# Reading an antibody interface on the flagellar protein FliS

The surface covered by this antibody Fv was a mostly helical stretch near the C-terminus of FliS, a flagellar protein from Sphingorhabdus. It combined a nonpolar patch, rich in leucine and alanine, with acidic and basic side chains.

Target sequence: MLNPNYSRASAHYRTLALSSQIESADPHHLVALLYDELLLCINILTVQASKCDSLLLDPQAHRARSIIVALRAGLNFESGELAETLAGLYAALASELEDRLANPDPLRFAELRAGIESLAAAWKAIAER

Starting Fv: VH: EVQLVQSGAEVKKPGESLKISCKGSGYSLSTNFIGWVRQMPGKGLEWMGIIYVGESITRYSPSFQGQVTISADKSITTAYLQWSSLKASDTAMYYCARVMPVFSIADEHWGQGTLVTVSS VL: DIVMTQTPLSSPVTLGQPASISCRSSQSLVTPTGNTYLYWLQQRPGQPPRLLIYEASKRASGVPDRFSGSGAGTDFTLKISRVEAEDVGVYYCMQSYSKYYTFGGGTKVEIK

This is the structural model for those sequences.
């Protein structure tokens, strides 16, 4: 029987229209796929940041928020110091995203992307173990 | 570990051009936000501008816009600061710094500084 | 530009005694979601600056716990609980709230 939080995170991933690889991926690979999808959202938002006064209602903003929700929900599969560290990082990510959506700036979105890329690289290294 | 190594000290005359460098090493080429800071002799720190090296996106402080050019070569993880025509008032120590202010990760490293002396 | 005003300009301190440095910004450095874009840097004589405190109160890696930051909005404080000889130098506050980062004028800590 799947952990209820894992099942919720997996269902949320499928709602985000991720690849069929999600149905068979282990939890670490699911997180890596979420990071890849988040980076795609951020790249689109970065392009739009020079064109718009606000991205709060952009479809990619809604998708990015949903991915962060899924990442935070997945923390119930982690415990101890790692889970506490990741909870803080995801809270900061959510805050930074909202601030950037409200006052778009291409350089600030590039900063956000670089931070997400660092997290994604760490998860890929874990998944490959 | 990340290291920033700046080019050596320069002695120049007014009107000459100059390009100084800041080379990153030790890690992923994606560690890409390089800021430039001026410190005039006996004075405090002044922010000059920043470049995202990977995509060469720049932003200058208003006081330095049009006074210098910030650029980068991502293939060698190097940022540059250059003047087309130096003035004596450009005499200063110049630092580069790698800054990652997002997510509260204190991943800030400074170069050793490049002393630029401009005198007749 | 956000103006950063530091006081005092110079803080001579007896070894082992506390030091306190103030930084005031011309506008709030706190975003609507609660992020605070205030940093403290230390520059020892003849050295490049180094980060001490980020987000107003969080110590950077390798920074001793005798350094602490506090404050919110526009008023921020750096404290050194017991000054050591290695703490001599100039301390700067910096903001990254606006697109154009700015520094305070600096506070020189020295042993008297």
């Amino acid at each position: 029987m799947l952990n209820p939080n894992y099942s919720r995170a997996s269902a949320h991933y499928r709602t985000l229209a991720l690849s069929s690889q999600i149905e068979s991926a282990d939890p670490h690979h699911l997180v890596a796929l979420l990071y890849d999808e988040l980076l795609l959202c951020i790249n689109i938002l970065t392009v739009q940041a020079s064109k718009c006064d606000s991205l709060l209602l952009d479809p990619q903003a809604h998708r990015a928020r949903s991915i962060i929700v899924a990442l935070r929900a997945g923390l119930n599969f982690e415990s101890g110091e790692l889970a506490e560290t990741l909870a803080g990082l995801y809270a900061a990510l959510a805050s930074e995203l909202e601030d950037r959506l409200a006052n778009p700036d291409p350089l600030r979105f590039a900063e956000l992307r670089a931070g997400i890329e660092s997290l994604a690289a760490a998860w890929k290294a874990i998944a490959e173990r | 570990e990340v290291q920033l190594v700046q080019s050596g000290a320069e002695v120049k005359k007014p009107g000459e051009s100059l390009k100084i460098s800041c080379k990153g090493s030790g890690y992923s080429l994606s560690t890409n936000f390089i800021g430039w800071v001026r410190q005039m002799p006996g004075k405090g720190l002044e922010w000059m501008g920043i470049i995202y090296v990977g995509e060469s996106i720049t932003r200058y402080s208003p006081s330095f816009q049009g006074q210098v050019t910030i650029s980068a070569d991502k293939s060698i993880t190097t940022a540059y600061l250059q003047w087309s025509s130096l003035k004596a008032s450009d005499t200063a120590m110049y630092y580069c710094a790698r800054v990652m202010p997002v997510f509260s990760i204190a991943d800030e490293h400074w170069g050793q500084g490049t002393l630029v002396t401009v005198s007749s | 530009d956000i103006v950063m005003t530091q006081t005092p300009l110079s803080s001579p301190v007896t070894l082992g005694q506390p030091a306190s440095i103030s930084c005031r910004s011309s506008q709030s450095l706190v975003t609507p979601t609660g992020n605070t874009y205030l940093y403290w840097l230390q520059q020892r004589p003849g050295q490049p600056p180094r980060l001490l405190i980020y987000e107003a109160s969080k110590r950077a890696s390798g920074v001793p716990d005798r350094f602490s930051g506090s404050g919110a909005g526009t008023d921020f404080t750096l404290k050194i609980s017991r000054v050591e000889a290695e703490d001599v130098g100039v301390y700067y506050c910096m903001q990254s709230y606006s697109k154009y980062y700015t520094f305070g004028g600096g506070t020189k800590v020295e042993i008297k």

Antibody residues carry H: or L: for the heavy or light chain, and unprefixed residues belong to FliS. Numbering is sequential along each chain and follows no antibody scheme. All structures and changes in binding came from computation, with nothing measured.

At the start, H:Phe103 of CDR-H3 lay among Ala92, Leu93, Leu112, Gly115 and Leu119. CDR-H1 and CDR-H2 covered Leu107 and Ala110, CDR-L1 gathered around Asp99, and the CDR-L3 backbone held Arg108. Each round was compared with the parent sequence, meaning the best design up to that point.

## 1. L:Asn35Arg and L:Lys99Gln

L:Asn35Arg with L:Lys99Gln scored level with the parent sequence and was not kept. In CDR-L1, arginine exchanged a hydrogen bond to Asp99 for a salt bridge with Glu96, possibly an even trade. In CDR-L3, glutamine only grazed Asp105, against which the lysine had rested.

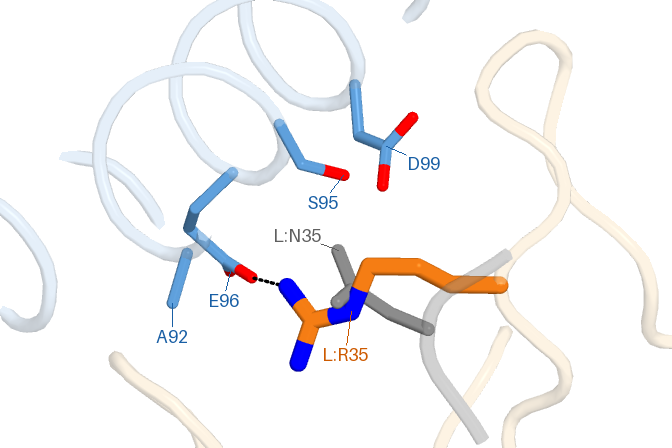
L:Asn35Arg is shown near Ala92, Ser95, Glu96 and Asp99, with the old side chain gray, the new one orange and target residues blue. The close-ups each come from a single predicted structure, whose polar contacts are dashed; a bond that most other predictions lack is treated as absent in the text.

## 2. L:Thr31Arg and L:Tyr101Phe

Predicted affinity decreased sharply with L:Thr31Arg and L:Tyr101Phe. The original hydroxyls had hydrogen-bonded to Asp99 and Glu111, respectively, and both were removed. The variant could not be placed reliably, so blaming those lost bonds remained an inference.

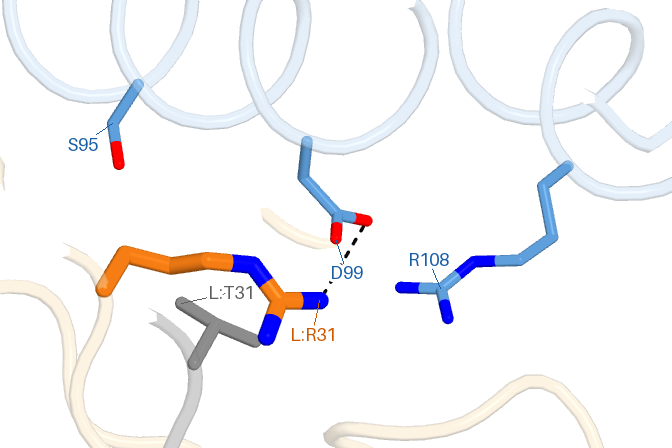
L:Thr31Arg is shown with Ser95, Asp99 and Arg108.

## 3. H:Phe103Tyr and L:Asn35Tyr

H:Phe103Tyr plus L:Asn35Tyr was computed to be highly unfavorable, and no dependable binding mode emerged. The heavy-chain edit may have pushed a hydroxyl into the leucine-lined patch, where shedding water would be costly. The light-chain edit replaced a small partner of Asp99 with a bulky ring.

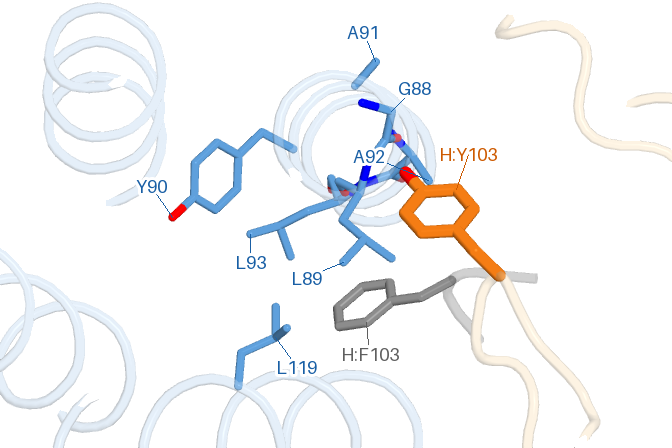
H:Phe103Tyr is laid onto the earlier design's pose, near Leu89, Ala92, Leu93 and Leu119.

## 4. H:Glu55Asp and L:Asn35Tyr

Combining H:Glu55Asp with L:Asn35Tyr gave a variant that scored far below the parent sequence. Its placement was also uncertain. Aspartate in CDR-H2 might have been too short for glutamate's salt bridge with Arg113, but suspicion fell on the recurring L:Tyr35, whose rigid ring may not have fitted where flexible arginine had.

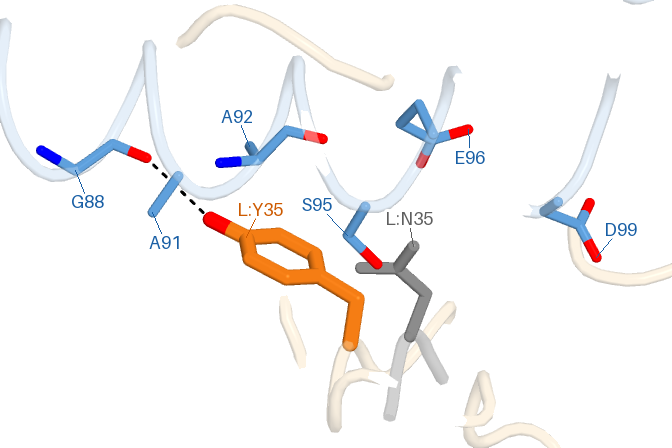
L:Asn35Tyr appears beside Ala92, Ser95, Glu96 and Asp99.

## 5. H:Met100Phe and H:Pro101His

With H:Met100Phe and H:Pro101His in CDR-H3, predicted affinity increased greatly, and this variant became the parent sequence. Methionine had contacted Ala114, whereas the flat phenyl ring lay against Glu111 as well. Histidine made no lasting contact, though replacing proline may have let the loop settle differently. Nearby, the H:Phe103 backbone gained a hydrogen bond to Glu96, while L:Asn35 and L:Tyr37 lost theirs to Asp99 and Glu96. This round could not divide the credit between the edits.

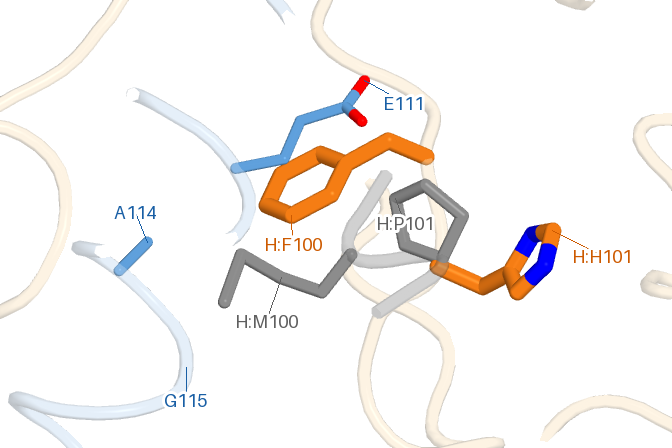
H:Met100Phe and H:Pro101His are shown with Glu111, Ala114 and Gly115.

## 6. H:Phe103Trp and L:Tyr37Asp

H:Phe103Trp together with L:Tyr37Asp was predicted to be damaging. Tryptophan occupied the same nonpolar patch but gave up Ile116 and the backbone bond to Glu96. In CDR-L1, aspartate scarcely reached Arg108, where tyrosine had packed. CDR-L3 also lost hydrogen bonds to Arg108 and Glu111, so the cost may have been spread across the interface.

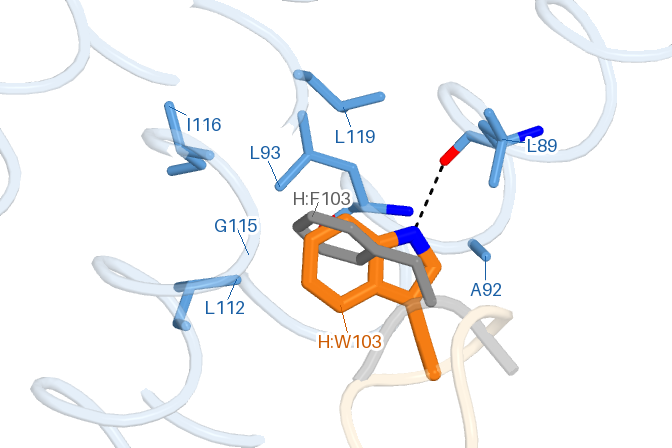
H:Phe103Trp is shown among Leu89, Leu93, Leu112, Ile116 and Leu119.

## 7. L:Thr33Val and L:Tyr97Phe

L:Thr33Val and L:Tyr97Phe were predicted to be tolerated, leaving the parent sequence unchanged. Valine, similar in shape to threonine but lacking its hydroxyl, lost the hydrogen bonding to Asp99, and L:Phe97 lost the backbone bond to Arg108. New bonds from L:Asn35 to Ser95 and from the H:Ser104 backbone to Glu96 may have compensated.

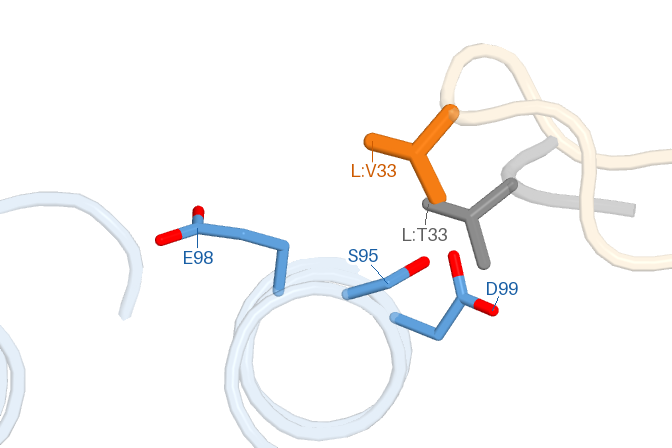
L:Thr33Val is drawn beside Ser95, Glu98 and Asp99.

## 8. H:Phe103Lys and L:Thr33His

The variant carrying H:Phe103Lys and L:Thr33His scored far below the parent sequence. Lysine left the nonpolar patch for Glu96, and the antibody shifted on the target. Histidine still hydrogen-bonded to Asp99, so the likelier cause was exchanging a well-packed ring for a charge that resists burial.

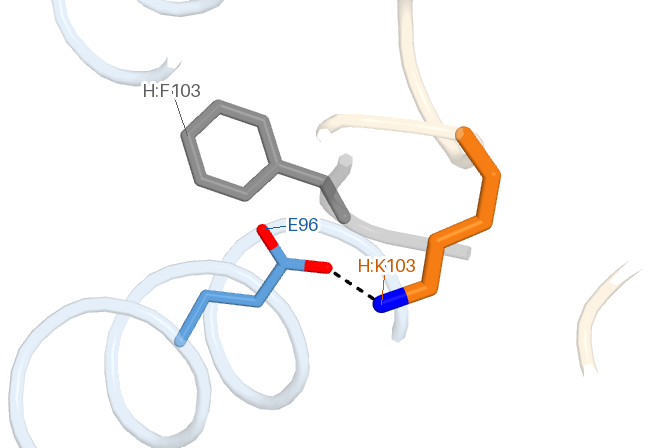
H:Phe103Lys is shown with Glu96, the old binder laid onto the new pose.

## 9. H:Gly54Tyr and H:Glu108Ile

H:Gly54Tyr in CDR-H2 and H:Glu108Ile in CDR-H3 were computed to be favorable as a pair, and both entered the parent sequence. Neither position touched FliS consistently before or after, so their own contacts did not explain the gain. Elsewhere, H:Glu55 regained its salt bridge with Arg113, H:Ile57 met Leu107, and the H:His101 backbone bonded to Glu111, although some other packing was lost. An indirect effect on loop shape was plausible.

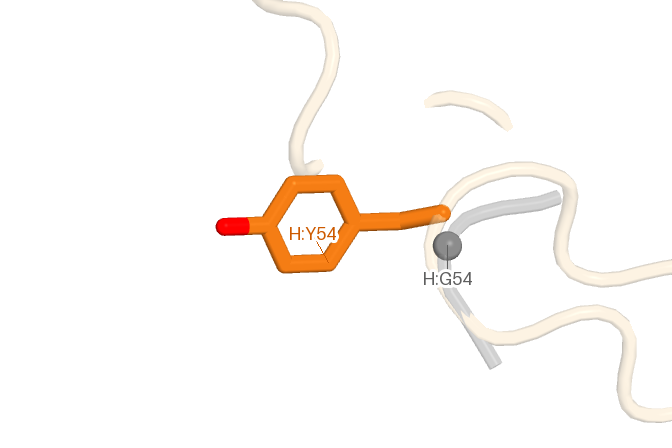
H:Gly54Tyr is shown with the old binder laid onto the new pose and no target residue close enough to draw.

## 10. H:Phe33Met and L:Tyr37Ala

H:Phe33Met with L:Tyr37Ala was predicted to be severely damaging. In CDR-H1, methionine retained Leu107 and Glu111 but lost Ala110. Alanine removed the tyrosine's glancing contacts with Glu96, Arg100 and Arg108. These changes looked small for such a penalty, suggesting that either ring might also have supported neighboring loops.

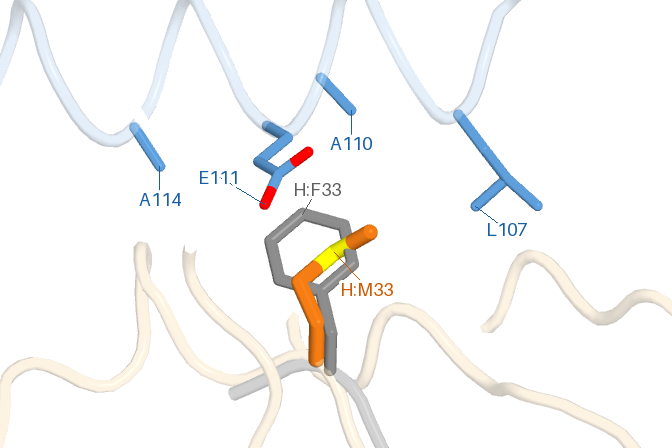
H:Phe33Met appears with Leu107, Ala110, Glu111 and Ala114.

## 11. H:Tyr52Trp and L:Thr33Arg

Predicted affinity decreased after H:Tyr52Trp and L:Thr33Arg. Tryptophan in CDR-H2 kept Ala110 and added Arg113, while arginine traded threonine's hydrogen bonds with Ser95 and Asp99 for a salt bridge to Glu98. The H:His101 backbone bond to Glu111 disappeared. The new contacts apparently did not repay what the larger side chains disturbed.

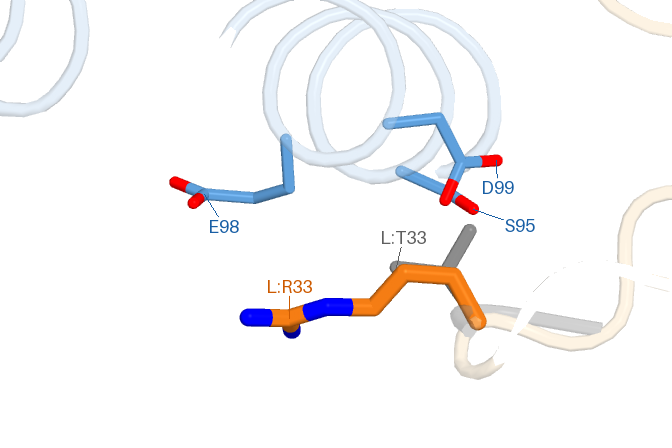
L:Thr33Arg is shown near Ser95, Glu98 and Asp99.

## 12. H:Arg59Trp and L:Thr31Arg

The pairing of H:Arg59Trp and L:Thr31Arg was computed to be strongly unfavorable, and it yielded no trustworthy complex. H:Arg59 in CDR-H2 had lain against Leu107 and formed a salt bridge with Asp105, which neutral tryptophan could not reproduce. L:Thr31Arg had now featured in two large losses, hinting that the space beside Asp99 suited a short side chain better than a long, oppositely charged one.

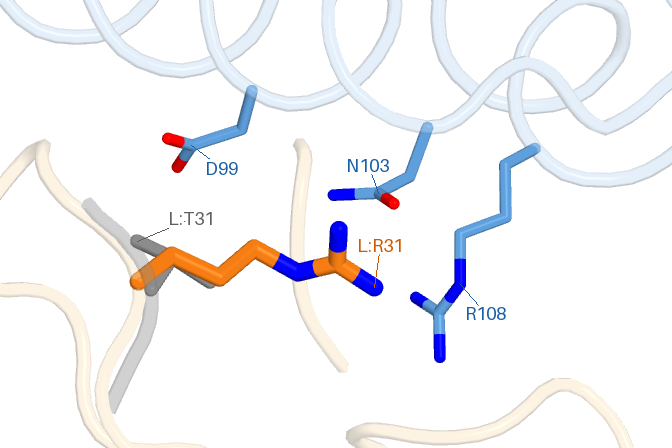
L:Thr31Arg is laid onto the earlier design's pose, beside Asp99, Asn103 and Arg108.

## 13. H:Phe33Thr and H:Glu55Arg

H:Phe33Thr and H:Glu55Arg brought a steep decrease in predicted affinity. Threonine merely brushed Glu111, giving up the ring's coverage of Leu107 and Ala110. The charge reversal removed the salt bridge with Arg113 and left arginine in faint contact with Asn43. Lost packing and charge repulsion could both have contributed.

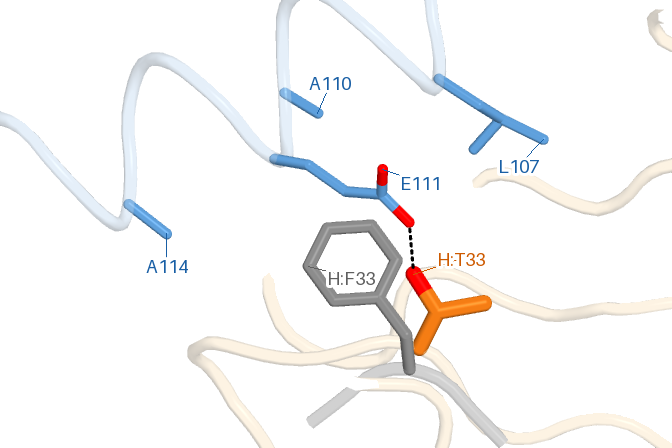
H:Phe33Thr is drawn with Leu107, Ala110, Glu111 and Ala114.

## 14. H:Phe100Met and L:Thr31Asn

With H:Phe100Met and L:Thr31Asn, the design scored far below the parent sequence. The restored methionine still reached Glu111 and Ala114, though perhaps less snugly than the ring. Asparagine touched Asp99 without threonine's hydrogen bond, and neighboring L:Thr33 lost part of its hold on Ser95 and Asp99. Either edit could have been responsible.

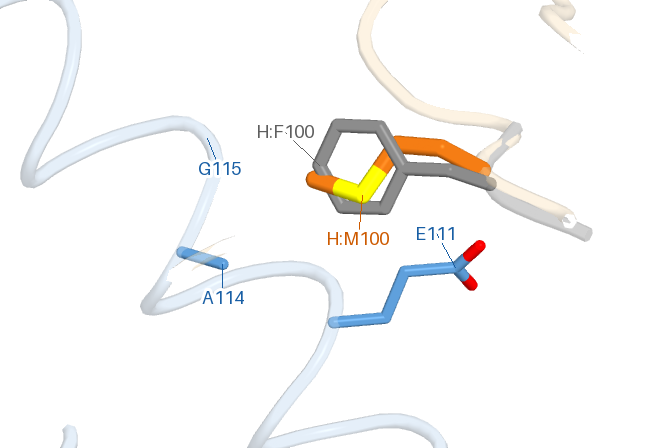
H:Phe100Met is shown against Glu111, Ala114 and Gly115.

## 15. H:Tyr52Met and L:Thr33Arg

H:Tyr52Met alongside L:Thr33Arg was computed to be unfavorable. Methionine kept Ala110 and added Leu107, while H:Ile57 lost that leucine. Arginine lay against Glu98 and Asp99 and retained a backbone bond to the latter, but the hydroxyl's bonds were gone. As in round 11, the effects of these two positions could not be separated.

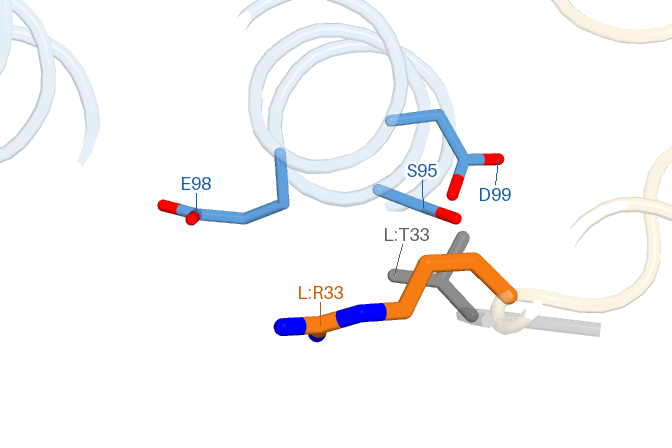
L:Thr33Arg appears alongside Ser95, Glu98 and Asp99.

## 16. H:Phe100Asp and L:Tyr37Met

H:Phe100Asp and L:Tyr37Met were predicted to be very damaging together. Neither new side chain held a stable contact, and the H:His101 backbone bond to Glu111 was lost. Aspartate gave up the ring's packing on Glu111 and Ala114, and its charge was probably unwelcome near that glutamate.

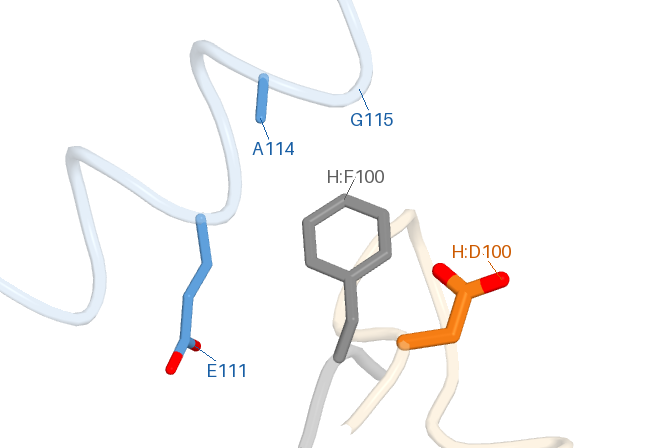
H:Phe100Asp is shown with Glu111, Ala114 and Gly115.

## 17. L:Pro32Ala and L:Thr33Lys

Predicted affinity was essentially unchanged by L:Pro32Ala and L:Thr33Lys, which were not carried forward. Proline had only skimmed Asp99, and alanine made no persistent contact. Lysine rested on Glu98 without threonine's hydrogen bonds, while L:Asn35 and L:Tyr37 picked up contacts with Asp99. Those threonine bonds therefore seemed replaceable, so the losses in rounds 11 and 15 may have come from changing H:Tyr52 or from something particular to arginine.

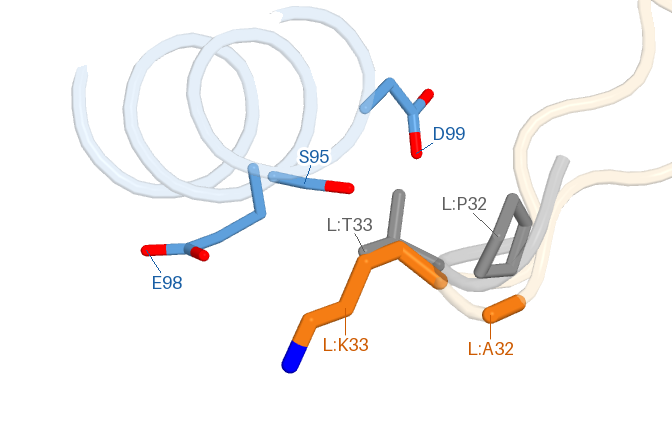
L:Thr33Lys and L:Pro32Ala are shown near Ser95, Glu98 and Asp99.

## The best design and what FliS asked of it

The round 9 design ranked highest and scored far above the start, with a confidently predicted interface. It carried H:Gly54Tyr, H:Met100Phe, H:Pro101His and H:Glu108Ile.

Final Fv: VH: EVQLVQSGAEVKKPGESLKISCKGSGYSLSTNFIGWVRQMPGKGLEWMGIIYVYESITRYSPSFQGQVTISADKSITTAYLQWSSLKASDTAMYYCARVFHVFSIADIHWGQGTLVTVSS VL: DIVMTQTPLSSPVTLGQPASISCRSSQSLVTPTGNTYLYWLQQRPGQPPRLLIYEASKRASGVPDRFSGSGAGTDFTLKISRVEAEDVGVYYCMQSYSKYYTFGGGTKVEIK

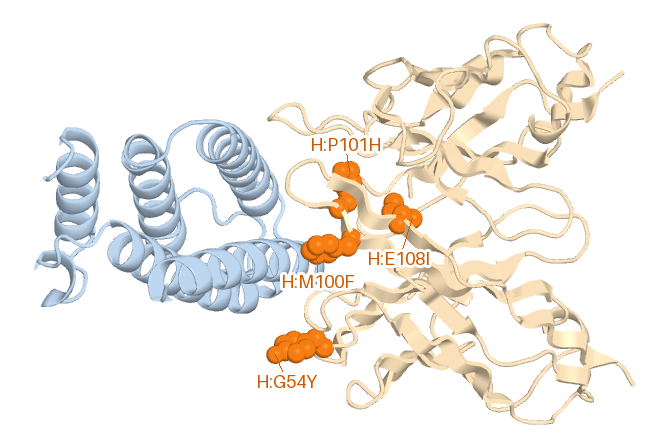
The whole final complex is shown with FliS pale blue, the antibody pale orange and side chains that differ from the start as orange spheres.

The predictions favored aromatic packing against the helical surface: H:Phe103 among Leu89, Leu93, Leu112, Gly115, Ile116 and Leu119, H:Phe100 over Glu111 and Ala114, H:Phe33 over Leu107, Ala110 and Glu111, and H:Tyr52 on Ala110. Around these rings they favored complementary charges, with H:Glu55 facing Arg113 and H:Arg59 facing Asp105. Small polar residues, notably L:Thr31, suited Asp99, while the CDR3 backbones bonded to Glu96, Glu111 and Arg108. There was some freedom at L:Thr33 for valine or lysine, and at L:Asn35 for arginine.

Because all edits came in pairs, individual warnings remained inferences. The predictions argued against charge at H:Phe100 or H:Phe103, a larger or more polar ring at H:Phe103, arginine at L:Thr31 and tyrosine at L:Asn35. They also favored leaving the CDR-H2 salt bridges intact and keeping the rings of H:Phe33, H:Tyr52 and L:Tyr37.